User: The target is the TRAM domain of Prochlorococcus marinus tRNA-2-methylthio-N(6)-dimethylallyladenosine synthase.

Target sequence: QRYKNTSQEILIENINPKDSFQLMGRTRTNRLTFFPRSLKNGVENKLGELIKVKITDVRPFSLTAKLL

Starting antibody Fv, with heavy (H:) and light (L:) chains each numbered sequentially: VH: QVQLVQSGGEVKKPGASVKVSCKASGYTFTNPYVSWVRQAPGQGLEWMGWINTSNDRTNYEQKFQGRVTMTTDTSTGTAYMELRSLTSDDTAVYYCARPDGTDKRSYENPELGVWGQGTTVTVSS VL: DIQLTQSPDSLAVSLGERATINCKSSQSLYFSLIKKNLLAWYQQKPGQPPKLLIYWASTRHSGVPDRFSGSGSGTDFTLTISSLQAEDVAVYYCQQYLSEDFTFGGGTKVDIK

Computed backbone of the complex, before any changes:
């Protein structure tokens, strides 16, 4: 899996409608990515901004990540 | 209508453990979080942590880290909170709480909309 | 770690009069993605679990009487009971859910004068 354990930039788009403590966004290559939101990184106020994440899992139609 | 029913009260000695159950009935939940909150006699509410019932991820308040374990049994719709190495300071009513909306998006439901009846745990010599 | 400070610790209000409870947060509770302040208010009567009154700072939960209202934004929030009833004697708590580590205010006891 080429993405796994890589750092990627994610454009934040929305809250996961199935999980209020996950955000969703897309890599520069338009891959849907889910990651937990955390107050310490201020992502709740970063709609439309790029943030760096580390990809932890690759699924057929999405990625899972953690914040750096 | 969602209901949370907790296990009965318990009396424990210092050093023991307690495991409280919280059974949900009603609709399937979109927002998967269950929180545990305790209240010592005459004191305010103290959030202990939550568990995500869809993937078993947990987030514990720092003072309980290492002493608390939260789990779920999805086949029965039951959440559990186990607190180990009890002291008299752990005497409290323990509540489970979760969102009350089942058909809404996760962020449209208040996080602690439904509360269990509480479980009194008394730790005494 | 978001701290919530409630004031006053207790108040006594005559039946039918207005009760006002304040909650101040150590940081803004505004969540821009959904354009809401993630603050809730709870009522707890003796021997009962807490009951949700208000979420998103100002939205009444289903079944909550119109006399309860929430207001405020950012760091300063208020719960108002416009005409205190006997059944409103309780302790009231604010709670933030912006952070995944939820925190409660210390509570405000409301009694009849």
């Amino acid at each position: 899996q080429r993405y796994k354990n890589t750092s990627q930039e994610i454009l934040i788009e929305n809250i996961n409608p199935k999980d209020s403590f996950q955000l969703m966004g897309r890599t520069r290559t338009n891959r849907l990515t889910f990651f937990p939101r955390s107050l310490k990184n201020g992502v709740e106020n970063k709609l439309g901004e790029l943030i760096k994440v580390k990809i932890t899992d690759v699924r057929p139609f999405s990625l899972t990540a953690k914040l750096l | 209508q969602v209901q949370l029913v907790q296990s009965g009260g318990e009396v424990k000695k210092p050093g023991a453990s307690v495991k409280v159950s919280c059974k949900a009935s009603g609709y399937t939940f979109t927002n998967p979080y269950v929180s545990w909150v305790r209240q010592a006699p005459g004191q305010g509410l103290e959030w202990m942590g939550w568990i995500n019932t869809s993937n078993d991820r947990t987030n514990y308040e720092q003072k309980f880290q290492g002493r608390v374990t939260m789990t779920t049994d999805t086949s029965t719709g039951t959440a559990y909170m186990e607190l180990r190495s009890l002291t008299s300071d752990d005497t409290a009513v323990y509540y489970c709480a979760r969102p009350d909306g089942t058909d809404k998006r996760s962020y449209e439901n208040p996080e602690l909309g439904v509360w269990g009846q509480g479980t009194t745990v008394t730790v005494s010599s | 770690d978001i701290q919530l400070t409630q004031s006053p610790d207790s108040l006594a209000v005559s039946l039918g009069e207005r009760a006002t409870i304040n909650c101040k947060s150590s940081q803004s509770l505004y969540f821009s993605l959904i354009k809401k302040n993630l603050l809730a208010w709870y009522q707890q009567k003796p021997g009962q679990p807490p009951k949700l009154l208000i979420y998103w700072a100002s939205t009444r939960h289903s079944g909550v009487p119109d006399r309860f209202s929430g207001s405020g934004s950012g760091t300063d929030f208020t719960l108002t009971i416009s005409s205190l009833q006997a059944e409103d004697v309780a302790v009231y708590y604010c709670q933030q859910y912006l952070s995944e580590d939820f925190t409660f205010g210390g509570g405000t006891k409301v009694d009849i004068k």

Expert: Every structure and binding outcome here is predicted, not measured.

User: Round 1 makes L:Leu33→Phe, L:Ile34→Phe and L:Phe102→Trp. The old residues respectively touch target Asn14, Ile15 and Leu47, graze Ile15, and meet Phe21. Say whether this raises predicted binding.

Expert: It doesn't; predicted binding is flat. L:Phe33 additionally reaches target Ile12, Leu23 and Lys46, but H:Tyr107 leaves Ile15. The parent sequence stays.

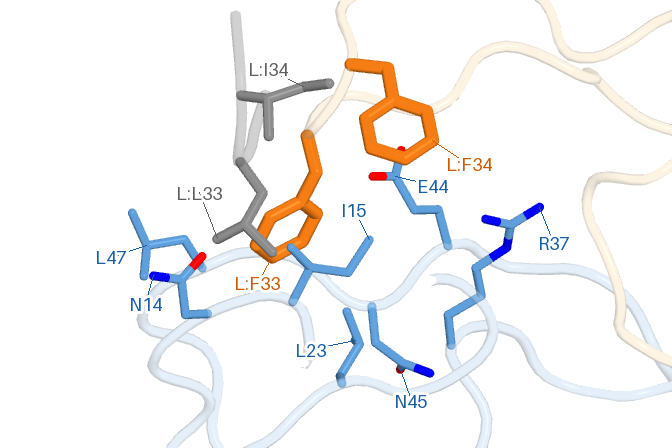
L:Leu33→Phe and L:Ile34→Phe near target Ile15 and Leu47, with old side chains gray, new ones orange and target residues blue. Throughout, dashed lines are the polar contacts of just the one model drawn; the description keeps to bonds found in a majority of the models.

User: Round 2 combines L:Leu33→Phe with H:Thr53→Pro, away from the target, and L:Leu38→Ala, where leucine brushes target Arg37. Could you check whether the target gets a stronger partner?

Expert: No, an equivalent one is predicted. The phenylalanine again covers more hydrophobic surface, apparently not enough in this combination.

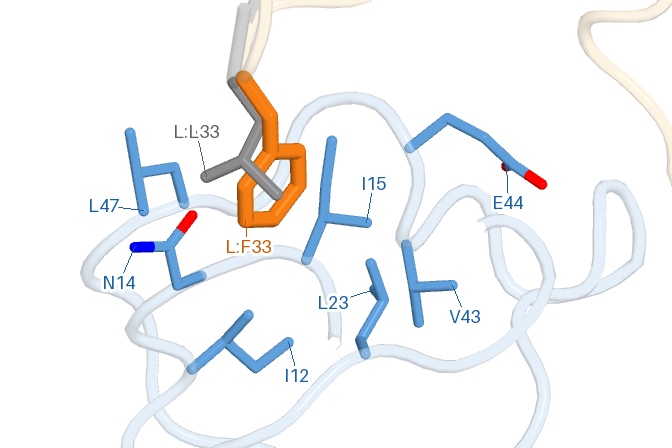
L:Leu33→Phe near target Ile12, Ile15 and Leu23.

User: Round 3: imagine H:Thr30→Ser, L:Ser32→Gly and L:Leu33→Glu. Besides the leucine's contacts, the threonine grazes target Lys18 and the serine hydrogen-bonds to Glu44's backbone. How would affinity compare?

Expert: Predicted affinity is far lower, with no reliable pose. Glycine lacks the bonding hydroxyl, and glutamate probably suits the hydrophobic patch poorly.

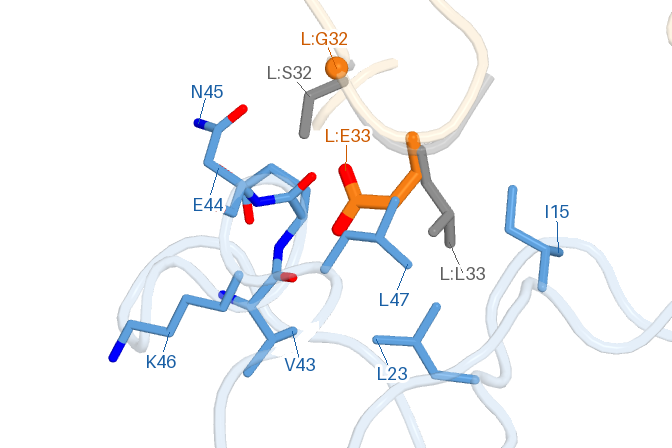
L:Leu33→Glu and L:Ser32→Gly overlaid on the parent pose near target Ile15 and Glu44.

User: Round 4 makes H:Asn31→Gly, H:Asp100→Tyr and L:Leu33→Phe. The asparagine hydrogen-bonds to target Ser20; the aspartate has no lasting contact. Do we lose affinity?

Expert: No, we gain predicted affinity, and this becomes the parent sequence. L:Phe33 spreads across the patch, while neither new heavy-chain residue steadily touches the target. Since earlier phenylalanine variants only tie, contacts alone don't explain the gain.

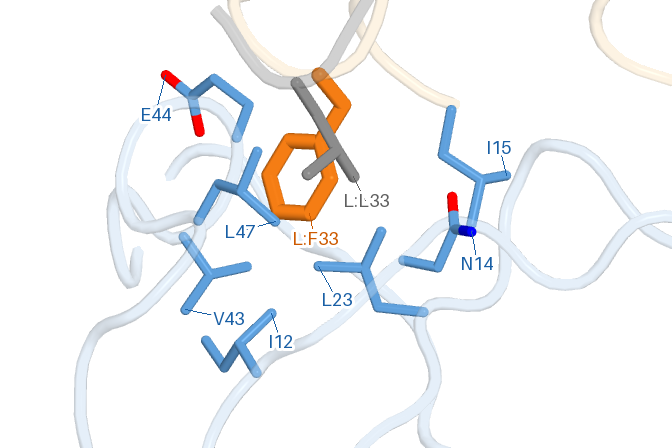
L:Leu33→Phe beside target Ile12, Leu23 and Leu47.

User: Round 5 tries L:Phe33→Lys on that patch, L:Ile34→Val at its Ile15 edge, and L:Ser99→Pro, where serine touches target Leu39. Would this beat the parent sequence?

Expert: Probably not; it is predicted to fall far short, without a dependable pose. Lysine may bury a charge, and proline may distort CDR-L3.

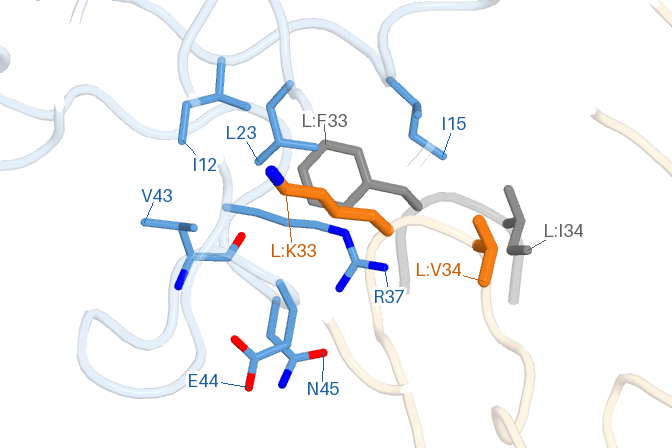
L:Phe33→Lys and L:Ile34→Val overlaid on the parent pose near target Ile12 and Ile15.

User: Round 6 makes H:Ser106→Thr, L:Phe33→Gly and L:Ser99→Asp. H:Ser106 hydrogen-bonds to the backbone of target Pro17, Asp19 and Ser20; the others sit as before. Is affinity left intact?

Expert: No, predicted affinity drops. Threonine keeps those bonds, L:Asp99 bonds to target Leu39's backbone, and L:Asp101 gains a salt bridge with Lys40. Glycine, however, nearly vacates the hydrophobic patch, which likely outweighs these additions.

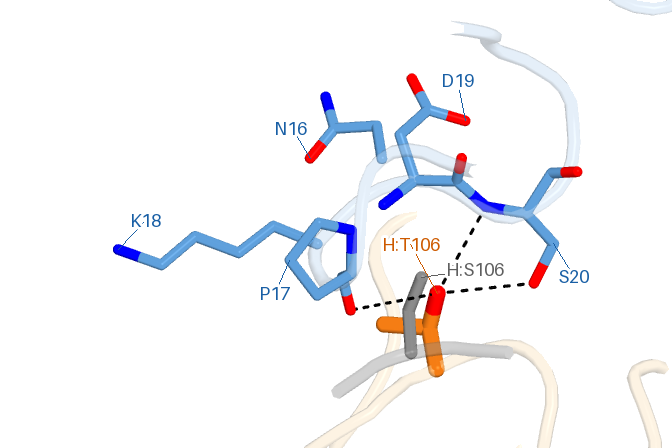
H:Ser106→Thr beside target Pro17, Asp19 and Ser20.

User: Round 7 tries H:Pro32→Thr, L:Ser32→Asp and L:Phe102→Gly. The originals contact target Asp19, Glu44's backbone and Phe21, respectively. Say whether binding rises.

Expert: It doesn't; predicted binding falls and the pose shifts. Threonine and glycine lose their contacts, and aspartate rests against target Lys46 without the Glu44 bond. H:Trp50 and H:Pro110 move onto Phe21, seemingly without compensating.

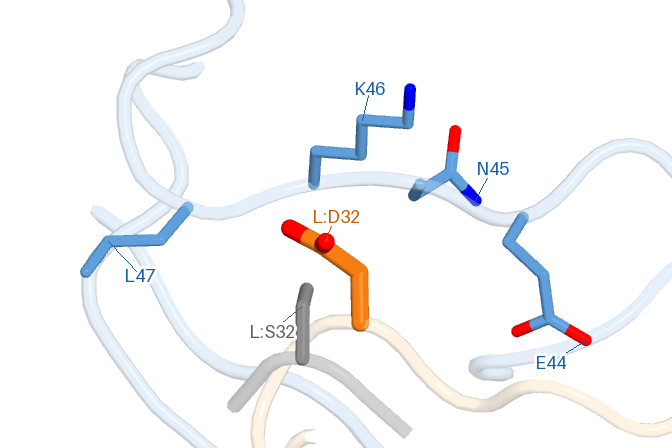
L:Ser32→Asp near target Glu44 and Lys46.

User: Round 8 makes L:Phe31→Ile, L:Leu98→Met and L:Glu100→Thr. The phenylalanine touches target Ile15, Arg37 and Glu44, the leucine Arg37, Leu39 and Glu44, and the glutamate Phe21. Could you check whether this makes a stronger partner?

Expert: No, a much weaker one is predicted, with no trustworthy pose. Losing the broad ring at L:31 may matter, though all three positions contact the target.

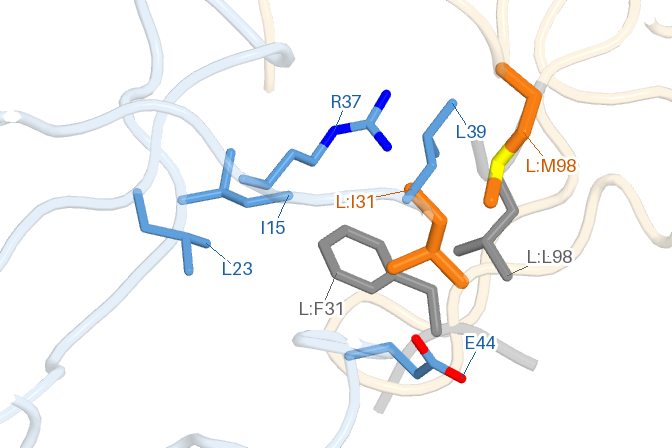
L:Leu98→Met and L:Phe31→Ile near target Ile15, Arg37 and Leu39.

User: Round 9: imagine H:Glu108→Leu, H:Pro110→Leu and L:Leu38→His. Neither heavy-chain residue has a lasting contact, and L:Leu38 skims target Arg37. How would affinity compare?

Expert: Predicted affinity is higher, making this the parent sequence. H:Leu110 lies against target Ser20 and Phe21, H:Leu108 grazes Ile15, and the histidine has no steady partner. H:Tyr33 moves its hydrogen bonding from Asp19 to Ser20, and H:Asn52 releases Asp19. Extra hydrophobic cover on Phe21 plausibly helps, but no edit is tested alone.

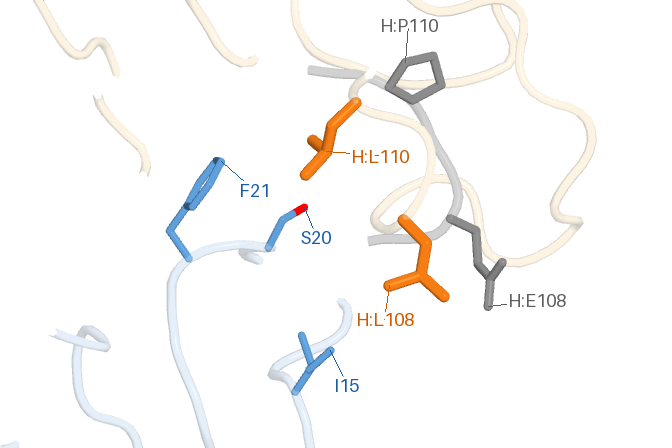
H:Pro110→Leu and H:Glu108→Leu near target Ile15, Ser20 and Phe21.

User: Round 10 makes H:Leu108→Phe, L:Tyr97→Trp and L:Ser99→Tyr. The old residues graze target Ile15, graze Phe21 and touch Leu39, respectively. Do we lose affinity?

Expert: Yes, predicted affinity falls sharply. H:Phe108 reaches target Ile15, Ser20 and Arg37, and L:Tyr99 adds Ser38. Yet H:Tyr33 loses a hydrogen bond to Ser20 and L:Tyr30 one to Asn45, suggesting that the bulk disturbs the fit.

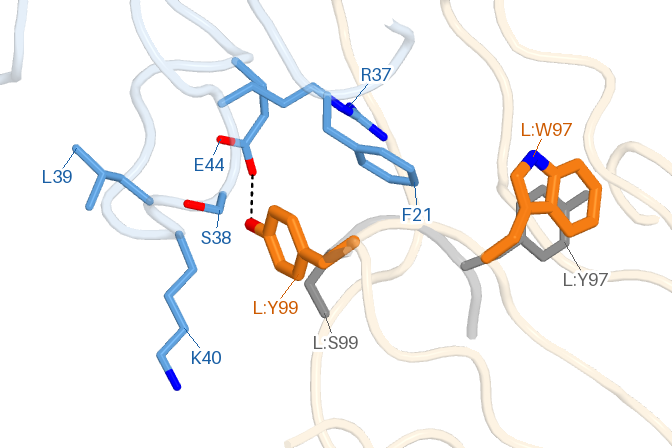
L:Ser99→Tyr and L:Tyr97→Trp near target Phe21, Arg37 and Leu39.

User: Round 11 tries H:Trp50→Tyr, H:Arg57→Tyr and L:Phe31→Asn. The tryptophan meets target Phe21, the arginine salt-bridges Asp19, and the phenylalanine spans Ile15, Leu23, Arg37 and Glu44. Would this beat the parent sequence?

Expert: Probably not; predictions put it far behind, with no settled pose. Tyrosine cannot replace arginine's charge, and asparagine probably covers the hydrophobic residues poorly.

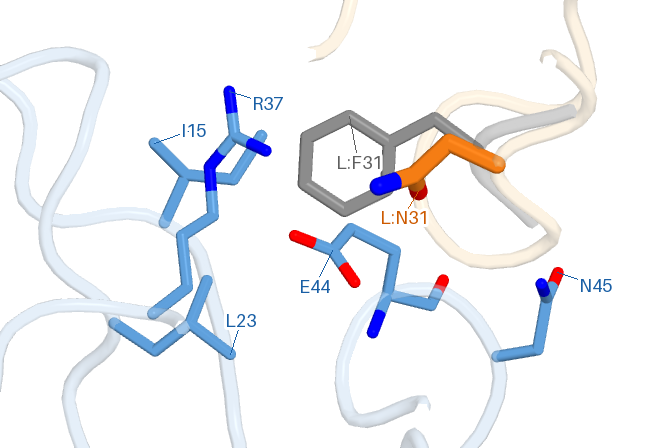
L:Phe31→Asn overlaid on the parent pose near target Ile15, Leu23 and Arg37.

User: Round 12 makes H:Tyr33→Trp, H:Tyr107→His and L:Leu98→Tyr. Both tyrosines hydrogen-bond to target Ser20, with H:Tyr107 also covering Ile15 and Pro17; the leucine touches Arg37, Leu39 and Glu44. Is affinity intact?

Expert: No, predicted affinity drops steeply. L:Tyr98 adds a hydrogen bond to target Glu44, but both Ser20 links vanish, histidine touches only Lys18, and CDR-L1 loses backbone bonds to Glu44 and Asn45. Those losses likely dominate.

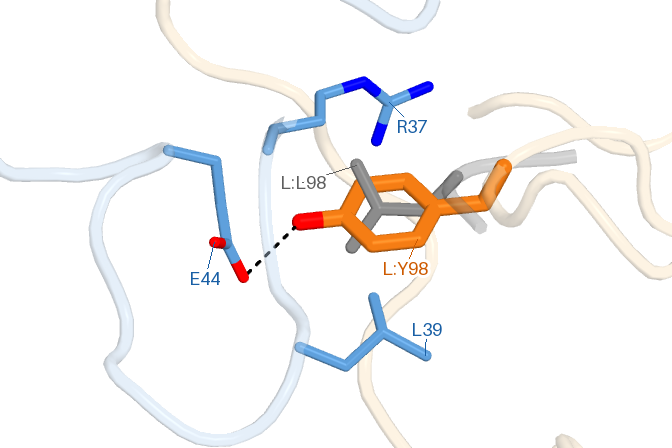
L:Leu98→Tyr beside target Arg37, Leu39 and Glu44.

User: Round 13 tries H:Arg57→Ser, L:Tyr30→His and L:Phe33→His. The originals supply the salt bridge to target Asp19, a backbone bond to Asn45, and cover for the Ile15 patch. Say whether binding rises.

Expert: It doesn't; predicted binding is far lower and the pose uncertain. The salt bridge is removed, and histidine may be too polar for the patch.

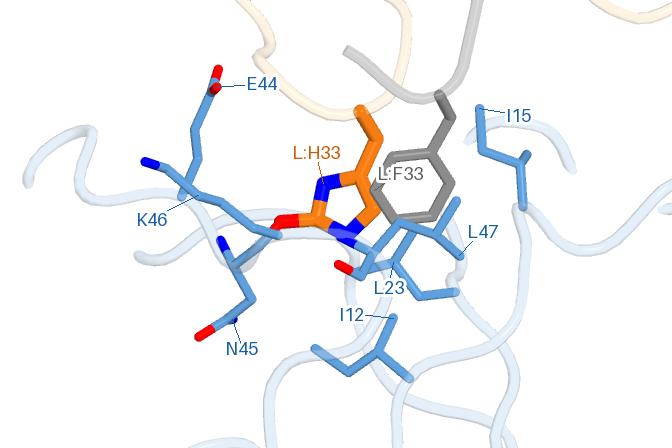
L:Phe33→His near target Ile12, Ile15 and Leu47.

User: Round 14 makes H:Trp50→Val, L:Glu100→Val and L:Phe102→Leu, all at positions touching target Phe21. Could you check whether the target gets a stronger partner?

Expert: No, a far weaker one is expected, with no convincing pose. The smaller side chains probably leave Phe21 poorly enclosed.

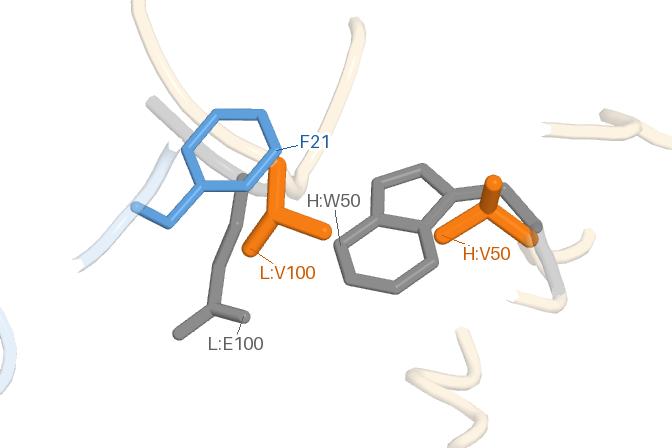
L:Glu100→Val and H:Trp50→Val overlaid on the parent pose around target Phe21.

User: Round 15: imagine H:Arg57→Asp, H:Tyr107→Trp and L:Tyr97→Thr. The originals respectively pair with target Asp19, contact Ile15, Pro17 and Ser20, and brush Phe21. How would affinity compare?

Expert: Predicted affinity is much lower, with no reliable pose. Aspartate may repel target Asp19, and tryptophan may crowd the neighboring loop.

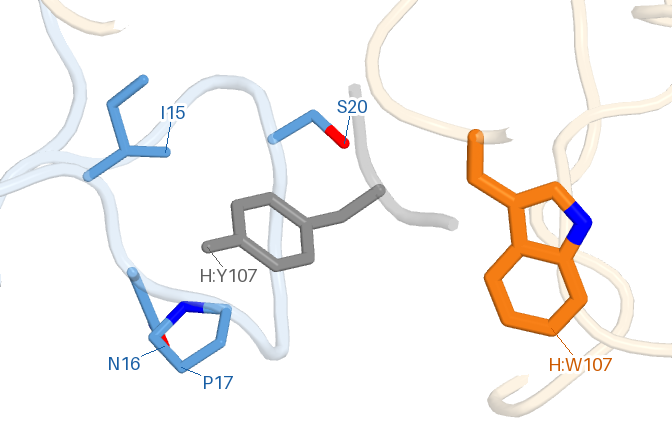
H:Tyr107→Trp overlaid on the parent pose near target Ile15, Pro17 and Ser20.

User: Which design is best, and what does this target want?

Expert: The round 9 design, which also carries round 4's edits: VH: QVQLVQSGGEVKKPGASVKVSCKASGYTFTGPYVSWVRQAPGQGLEWMGWINTSNDRTNYEQKFQGRVTMTTDTSTGTAYMELRSLTSDDTAVYYCARPYGTDKRSYLNLELGVWGQGTTVTVSS VL: DIQLTQSPDSLAVSLGERATINCKSSQSLYFSFIKKNHLAWYQQKPGQPPKLLIYWASTRHSGVPDRFSGSGSGTDFTLTISSLQAEDVAVYYCQQYLSEDFTFGGGTKVDIK

It is predicted to bind far better than the start, with moderate confidence in its interface.

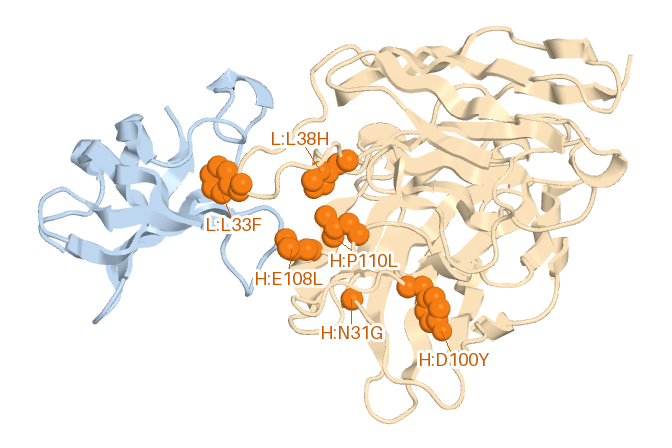
The final complex, with target pale blue, binder pale orange and changed side chains as orange spheres.

Because edits come in groups, individual preferences are inferences. The predictions favor hydrophobic cover in two places: L:Phe31 and L:Phe33 over the patch around target Ile15 and Leu23, and H:Trp50, H:Leu110 and L:Phe102 around target Phe21, alongside L:Glu100. L:Leu98 and L:Ser99 meet target Leu39.

They also favor keeping the polar anchors: positive H:Arg57 opposite target Asp19, H:Tyr33 and H:Tyr107 bonding to Ser20, and L:Tyr30 and L:Ser32 holding Glu44 and Asn45. They disfavor polar residues or glycine at L:33, smaller side chains at L:31 or around Phe21, and added bulk that gains contact at the cost of these hydrogen bonds.